Changing a minibinder against acetolactate synthase

A phenylalanine ends the target chain, offering both an aromatic ring and a terminal backbone to anything that docks beside it. The target is acetolactate synthase from Rhodobacterales, possibly a single domain of it, and the binder is a helical protein of 94 residues. All structures and binding outcomes here are computer predictions, with nothing measured at the bench.

Target sequence: MAPAPALYATTAVDAIRTPSGLTVTFHDVVTDAPGLGLAYRFRFVAPDLDPAADYVTTEADLVWLCHAFALPRLAEIGPAPDRIMISLADRPVPFGETAPEAVQFFEAYALQGTECVWQGF

Starting binder: MSALLEELKKVLDEAVETGDFDKFLDLLKEAYEEDPAYLKEMLFYHFKVGGTAEEKGDVQKIDNTVQLLPKISAVFGLSKSEIKEIKREYIKSQ

Here is the predicted structure of the unmutated complex.
């Protein structure tokens, strides 16, 4: 008796659950080095992202993604970056393409030891 | 919208392109002496410019806009928590 399709389904989903309960998937990382130095831009998709949600909640998810997802993976990408950018969008958007219908949020962090420190900026 | 606010936005737009904020900071200091509300108005505009650059993937403009807030913080004595609260207000206003 063959196993149910459930084994197949568990290998197809690579979702992350944030502290607010938002389900996100990692989309990609973009590396660039503008004038301030090396930046790694970790980009995530969350179909249920709500533009009306309190920003305190959304920002907490963004900094959490920096600590929980980005920091442990830095060595796999390359040299230690000067900045980590986290983006969260309700749909996949190719980097550099304008998508005015997409809900998107972004934050910048400096890497200080093992900490993502808000640049804000 | 005052003429000074329009000039501040124009000078900030130029500064974001070049990464040189000296002219903008000088003008913002003068505007602040006339009316402290200019500082908050320009922080709102800065968050708008930064968000637009992020959406377009303009990595140099993103980099330049990230550089500005520490400079504003130093000039006006704003803490990071004060600036974050202003950003929360900006997001709510959108």
């Amino acid at each position: 008796m063959a196993p149910a399709p459930a084994l197949y389904a568990t290998t197809a989903v690579d979702a992350i659950r944030t502290p607010s309960g938002l389900t996100v998937t990692f989309h990609d990382v973009v590396t660039d080095a503008p004038g301030l130095g090396l930046a790694y831009r970790f980009r995530f998709v969350a179909p249920d992202l709500d533009p009306a949600a309190d920003y305190v909640t959304t920002e907490a998810d963004l900094v959490w993604l920096c600590h929980a997802f980005a920091l442990p993976r830095l060595a796999e990408i390359g040299p230690a970056p000067d900045r980590i950018m986290i983006s969260l969008a309700d749909r996949p958007v190719p980097f550099g393409e304008t998508a005015p219908e997409a809900v998107q949020f972004f934050e910048a962090y400096a890497l200080q030891g093992t900490e993502c420190v808000w640049q804000g900026f | 919208m005052s003429a000074l606010l329009e000039e501040l936005k124009k000078v900030l737009d130029e500064a974001v392109e070049t990464g040189d904020f000296d002219k903008f900071l000088d003008l913002l200091k003068e505007a602040y002496e006339e009316d402290p509300a200019y500082l908050k108005e320009m922080l709102f505009y800065h968050f708008k410019v930064g968000g637009t650059a992020e959406e377009k993937g303009d990595v140099q403009k993103i980099d330049n806009t990230v550089q500005l807030l520490p400079k504003i913080s130093a000039v006006f004595g704003l803490s990071k928590s004060e600036i974050k609260e202003i950003k929360r207000e900006y997001i709510k206003s959108q």

Each trial alters the running best, which at first is the starting binder. The changed residues are always the binder's, and the partners they touch are the target's.

What does K84E do? Lys84, on binder helix 5, forms a salt bridge with Glu59 and rests against Trp118. Predicted affinity falls sharply, and the variant has no reliable docked position. The likely cause is that an attraction to Glu59 becomes a repulsion between two acids.

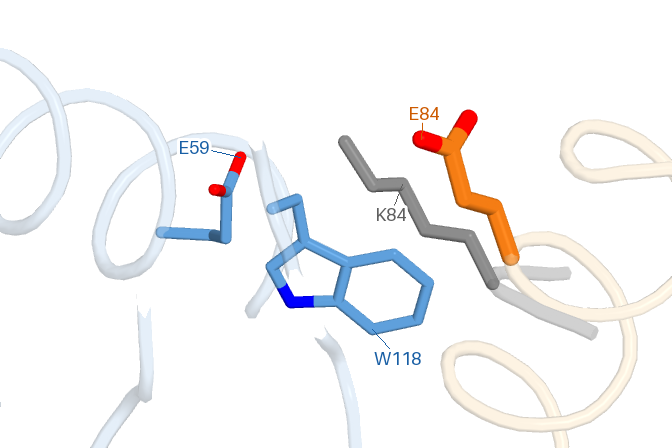
K84E overlaid on the earlier pose near target Glu59 and Trp118, with the old side chain gray, the new one orange and target residues blue. Here and below, any dashes link polar atoms that lie close in one sampled model; some don't hold up in repeat predictions, and the text doesn't count them.

How does G57W/Q60M fare? Gly57, in a binder loop, grazes Phe95 and Gly96, while Gln60 on helix 4 brushes Pro34 and Gly35. The pair is expected to hurt badly. No dependable complex emerges. Tryptophan may crowd the target loop or distort a turn that needs glycine, but the two changes cannot be separated.

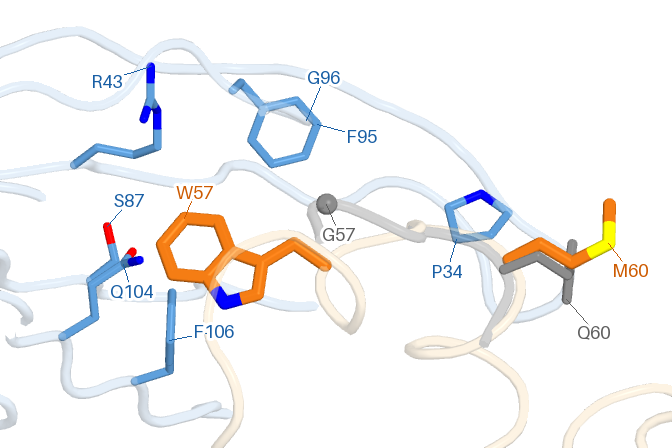
G57W/Q60M overlaid on the earlier pose, with target residues including Pro34, Phe95 and Gly96.

What comes of V59L/I91M? Val59 on helix 4 touches Asp32 and Phe95, and Ile91 on helix 5 lies against Tyr55. The pair is predicted to be harmless but no real help, so it is not kept. Leu59 loses Phe95, while Met91 holds Tyr55 and adds Phe105, so the gains and losses may cancel.

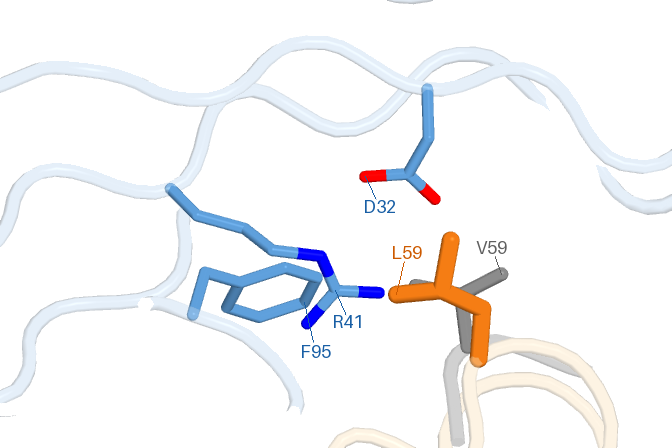
V59L with target Asp32, Arg41 and Phe95.

What about L69I/K87A? Leu69 on helix 4 sits against Gly120, and Lys87 on helix 5 pairs its charge with Glu107. Together the changes are predicted to destabilize the complex severely, leaving its arrangement uncertain. Alanine cannot make the salt bridge, a plausible cause, although the branched isoleucine may contribute.

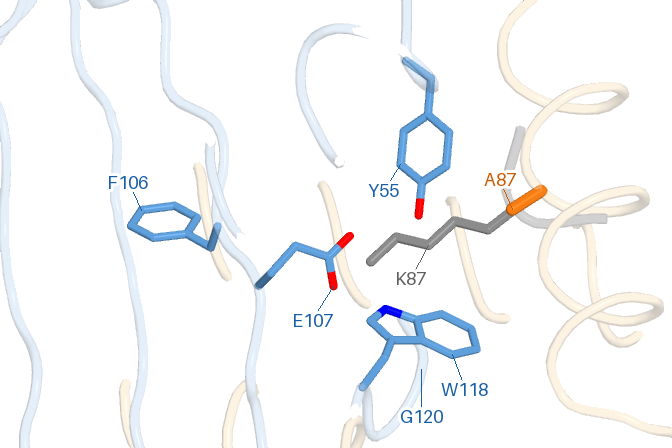
K87A with target Tyr55, Phe106, Glu107, Trp118 and Gly120.

Where does G51K/V66I lead? Gly51 on helix 3 scarcely reaches Phe106, and Val66 on helix 4 contacts Ala108 and Phe121. Predicted affinity rises, and this becomes the running best. Lys51 lies against Phe106, Ile66 meets Leu36, Met85 and Phe121, and binder Asp63 gains a hydrogen bond to the Gly35 backbone. Both larger side chains probably fill spare room, though neither can be credited alone.

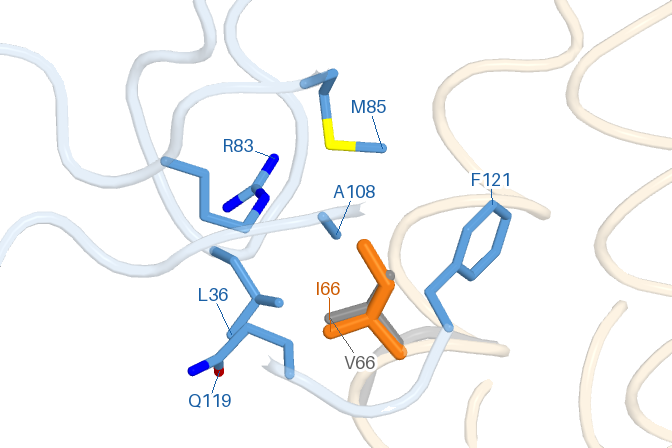
V66I with target residues including Leu36, Met85 and Phe121.

What happens with K84V/K87M? In the running best, Lys84 touches Tyr55 and Trp118 and pairs with Glu59. Lys87 touches Tyr55 and Phe121, pairs with Glu107 and hydrogen bonds to the Phe121 backbone. The changes are predicted to weaken binding greatly, and the binder finds no convincing placement. Nonpolar side chains presumably cannot replace the charged tips that meet these glutamates.

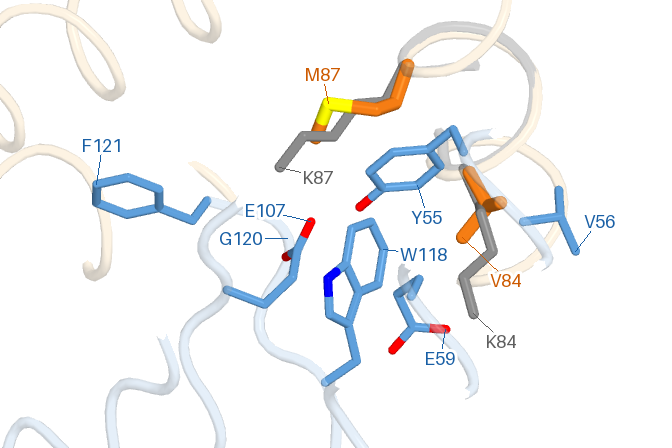
K84V/K87M with target residues including Glu59, Glu107, Trp118 and Phe121.

And E54D/K84D? Binder Glu54, on helix 3, forms a salt bridge with Arg41 and leans on Phe106 and Phe121, while Lys84 pairs with Glu59. Predicted affinity drops steeply, with no trustworthy docking to inspect. Another acid facing Glu59 could suffice to explain this, so the cost of shortening Glu54 stays unknown.

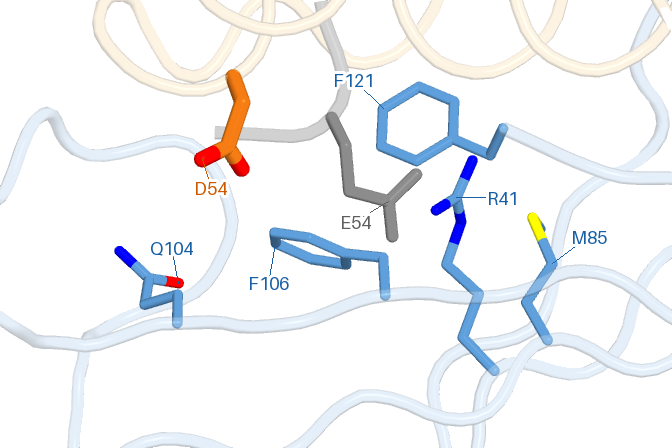
E54D with target residues including Arg41, Phe106 and Phe121.

What is the effect of I66N/I91K? Ile66 nestles among Leu36, Met85 and Phe121, and Ile91 touches Tyr55. This combination is expected to hurt a great deal. Lys91 still reaches Tyr55, but Asn66 only skims Leu36, Arg83 and Phe121, and binder residues 54, 62 and 87 lose contacts with Phe121. A polar amide probably suits this greasy patch poorly, though the trial does not isolate it.

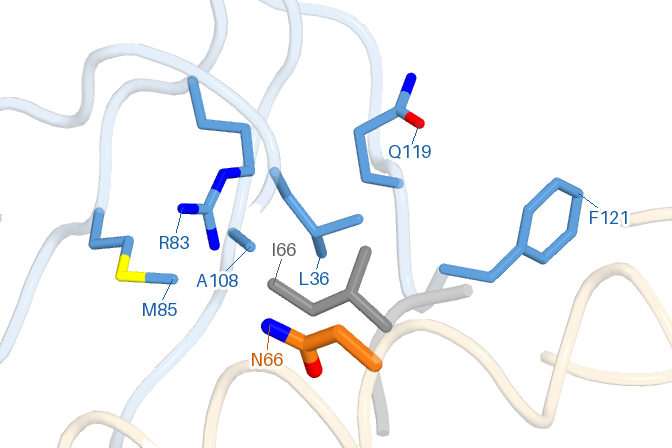
I66N with target residues including Leu36, Arg83, Met85 and Phe121.

How does K56W turn out? Lys56 on helix 3 has only glancing contact with Gly96 and Thr98. The change is predicted to be harmful. Trp56 settles against Thr98, and binder Phe47 picks up Phe121, so the contacts do not explain the decline.

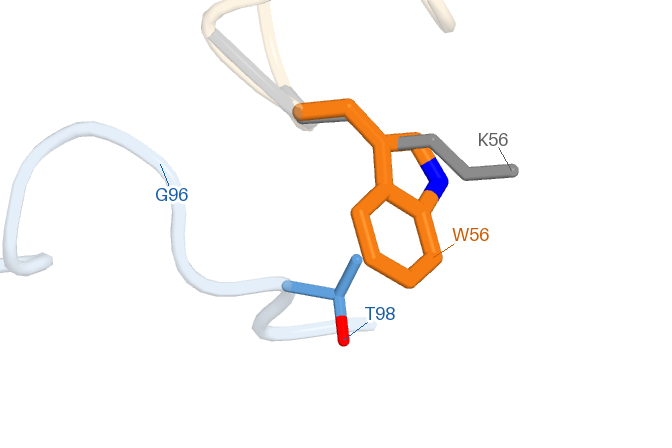
K56W with target Gly96 and Thr98.

What follows from F47T/K87L? Phe47 on helix 3 just grazes Gly120, while Lys87 engages Tyr55, Glu107 and Phe121. The pair is predicted to weaken binding. Thr47 touches Phe121 and Leu87 touches Trp118, but the salt bridge and backbone hydrogen bond of Lys87 are gone, and binder Lys80 shifts its hydrogen bond from Trp118 to Gln119. The new packing seems not to repay the lost polar links.

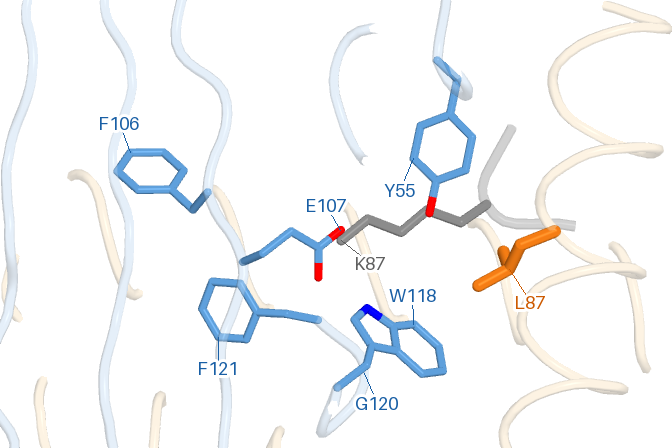
K87L with target residues including Glu107, Trp118 and Phe121.

What does E55K bring? Glu55 on helix 3 lies against Phe106. Predicted affinity falls a long way. Lys55 leaves that ring and makes only faint contact with Ala99, Pro100, Ala102 and Gln104. The glutamate has no salt bridge to lose, so lost packing or a shifted binder may be responsible.

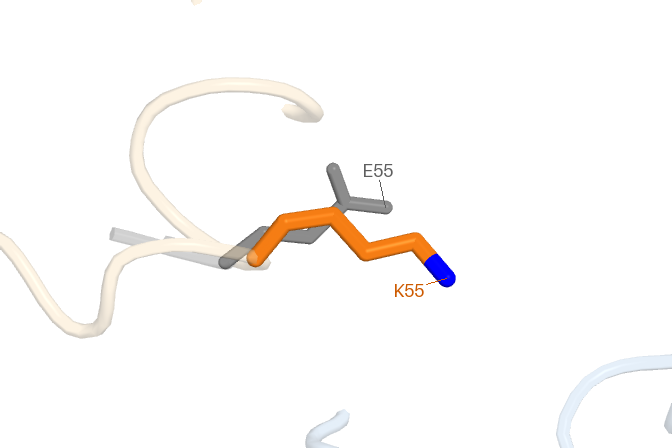
E55K, with the old binder overlaid on the new pose and no target residue near enough to draw.

How do things stand after I62V/L69S? Both positions are on helix 4, where Ile62 now touches Phe121 and Leu69 touches Gly120. The pair is predicted to stabilize the complex and is carried into the running best. Val62 keeps Phe121, and Ser69 stays against Gly120 while adding a hydrogen bond to its backbone. Binder Phe47 gains contact with Phe121 as Glu54 loses it. A small hydroxyl plausibly suits exposed backbone, but the trimming at 62 may matter too.

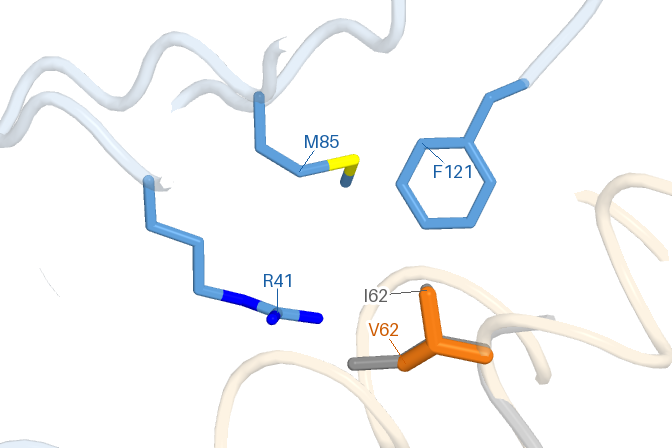
I62V with target Arg41, Met85 and Phe121.

What results from K84E/R88V? Lys84 pairs with Glu59 beside Tyr55 and Trp118, and Arg88 on helix 5 touches Tyr55 and forms a salt bridge with target Asp54. The changes are expected to hurt. Glu84 keeps Trp118 but sits close to the like charge of Glu59, and Val88 retains only Tyr55. This supports the repulsion inferred earlier, with the lost Asp54 bridge a possible further cost.

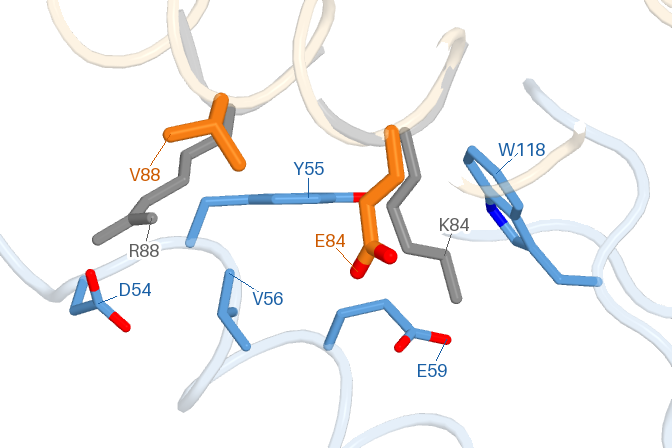
K84E/R88V with target Asp54, Tyr55, Val56, Glu59 and Trp118.

What about K87W? Lys87 still has its salt bridge to Glu107, its hydrogen bond to the Phe121 backbone and its contact with Tyr55. Predicted affinity plunges. Trp87 hydrogen bonds to Tyr55 and Glu107 and presses against Trp118 and Phe121, while binder Ser69 trades its backbone bond from Gly120 to Phe121. As the only change, it suggests that a bulky neutral ring cannot stand in for a slender positive side chain, however much it touches.

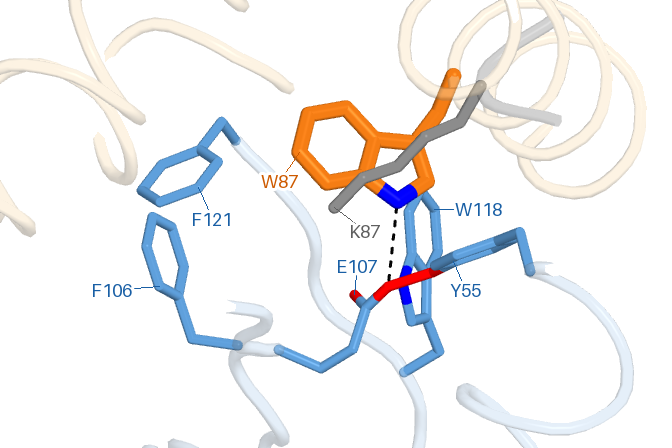
K87W with target residues including Tyr55, Glu107, Trp118 and Phe121.

What does K51L do? Lys51 rests on Phe106 without forming a salt bridge. The change is predicted to be helpful and joins the running best. Leu51 spans Phe106 and Phe121, and binder Glu54 regains Phe121, although Arg88 loses target Asp54 and Tyr55. A fully nonpolar side chain likely fits these rings better than one ending in a charge.

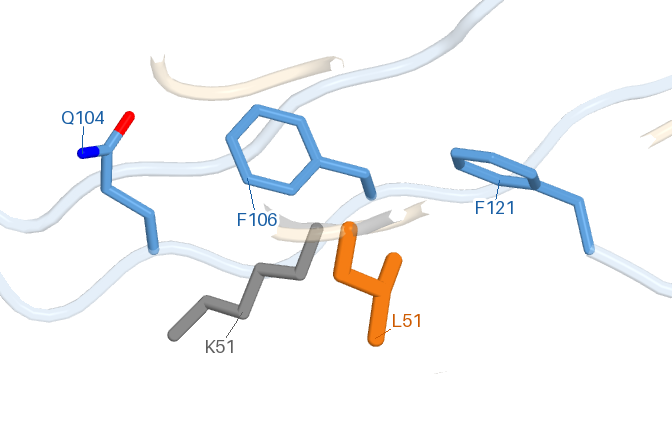
K51L with target Gln104, Phe106 and Phe121.

How does G50D/D63P fare? Gly50 on helix 3 brushes Phe121, and Asp63 on helix 4 touches Leu36 and forms a salt bridge with Arg83. The pair is predicted to be very harmful, and no binding arrangement can be trusted. Proline removes the charge and may kink the helix, while Asp50 may crowd Phe121, so either could be responsible.

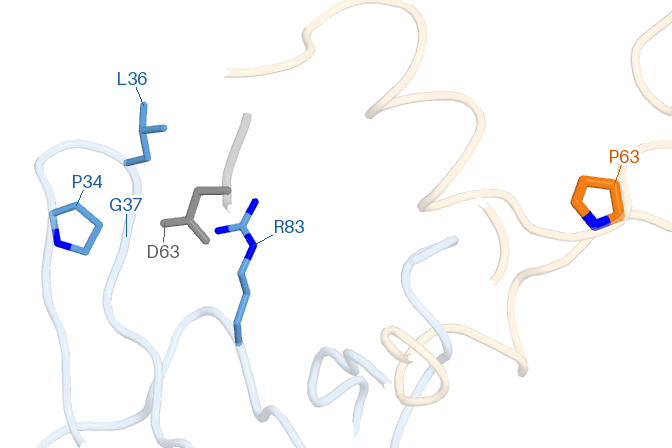
D63P overlaid on the earlier pose, with target Pro34, Leu36, Gly37 and Arg83.

What comes of L51S/I66W? Leu51 covers Phe106 and Phe121, and Ile66 now meets Arg83, Ala108 and Phe121. The changes are predicted to weaken binding substantially. Ser51 hardly reaches either ring. Trp66 extends to Ala110 and Gln119, while binder Lys87 loses a hydrogen bond to the Phe106 backbone. Lost packing at 51 is a likely cause, perhaps compounded by excess bulk at 66.

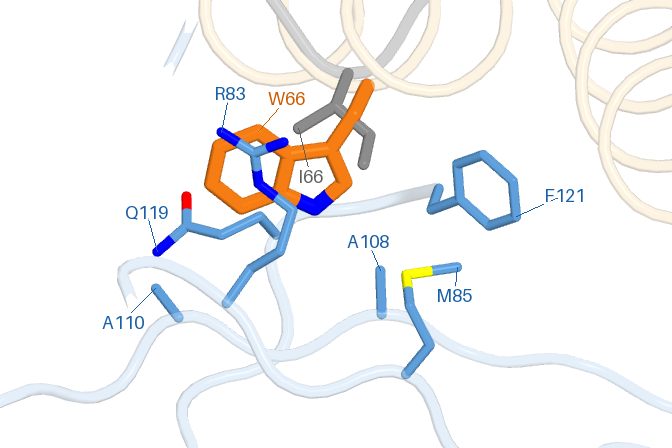
I66W with target residues including Arg83, Ala108, Ala110, Gln119 and Phe121.

And K80N? Lys80 on helix 5 hydrogen bonds to the Trp118 backbone. Predicted affinity is essentially unchanged, and the running best stays as it is. Asn80 gives up the bond and rests against Trp118 instead, suggesting that this bond is replaceable.

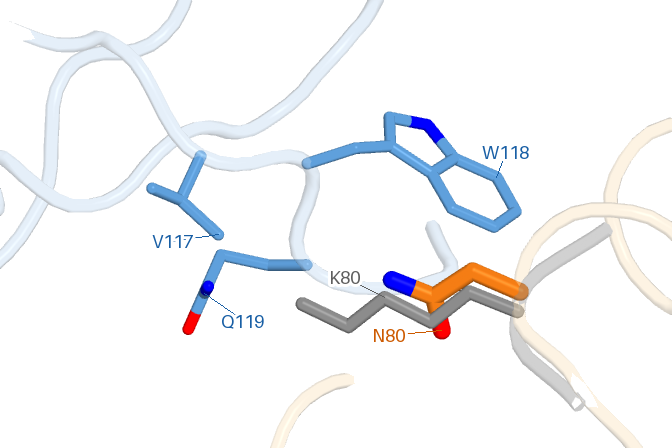
K80N with target Val117, Trp118 and Gln119.

The best design overall carries G51L/I62V/V66I/L69S. Its interface is modelled with confidence, and its predicted affinity is far above that of the starting binder.

Final binder: MSALLEELKKVLDEAVETGDFDKFLDLLKEAYEEDPAYLKEMLFYHFKVGLTAEEKGDVQKVDNTIQLSPKISAVFGLSKSEIKEIKREYIKSQ

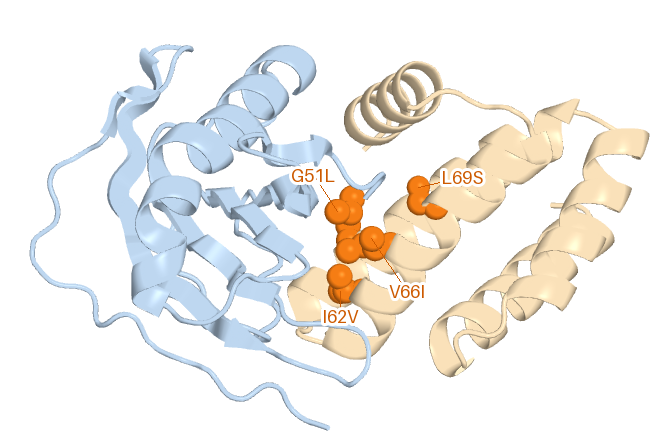
The final complex, with the target pale blue, the binder pale orange and side chains that differ from the start as orange spheres.

What, then, does this target want from a binder? The predictions favor medium-sized nonpolar side chains around its Phe106 and Phe121: leucine at binder position 51 and, on the evidence of paired changes, valine at 62 and isoleucine at 66. They also favor serine at 69, where it can bond to the Gly120 backbone. Around this core they favor lysines at 84 and 87, facing target Glu59 and Glu107, and glutamate at 55 against Phe106. Binder Glu54 and Asp63 meet target Arg41 and Arg83 and seem worth keeping, though neither is tested alone. Positions 59, 80 and 91 appear to allow some variation.

The predictions argue against an acid at 84, a neutral residue at 87, lysine at 55 and tryptophan at 56. Less certainly, they disfavor serine at 51, tryptophan at 57, proline at 63, and polar or very bulky residues at 66. On this surface, matching size and charge is expected to count for more than simply adding contacts.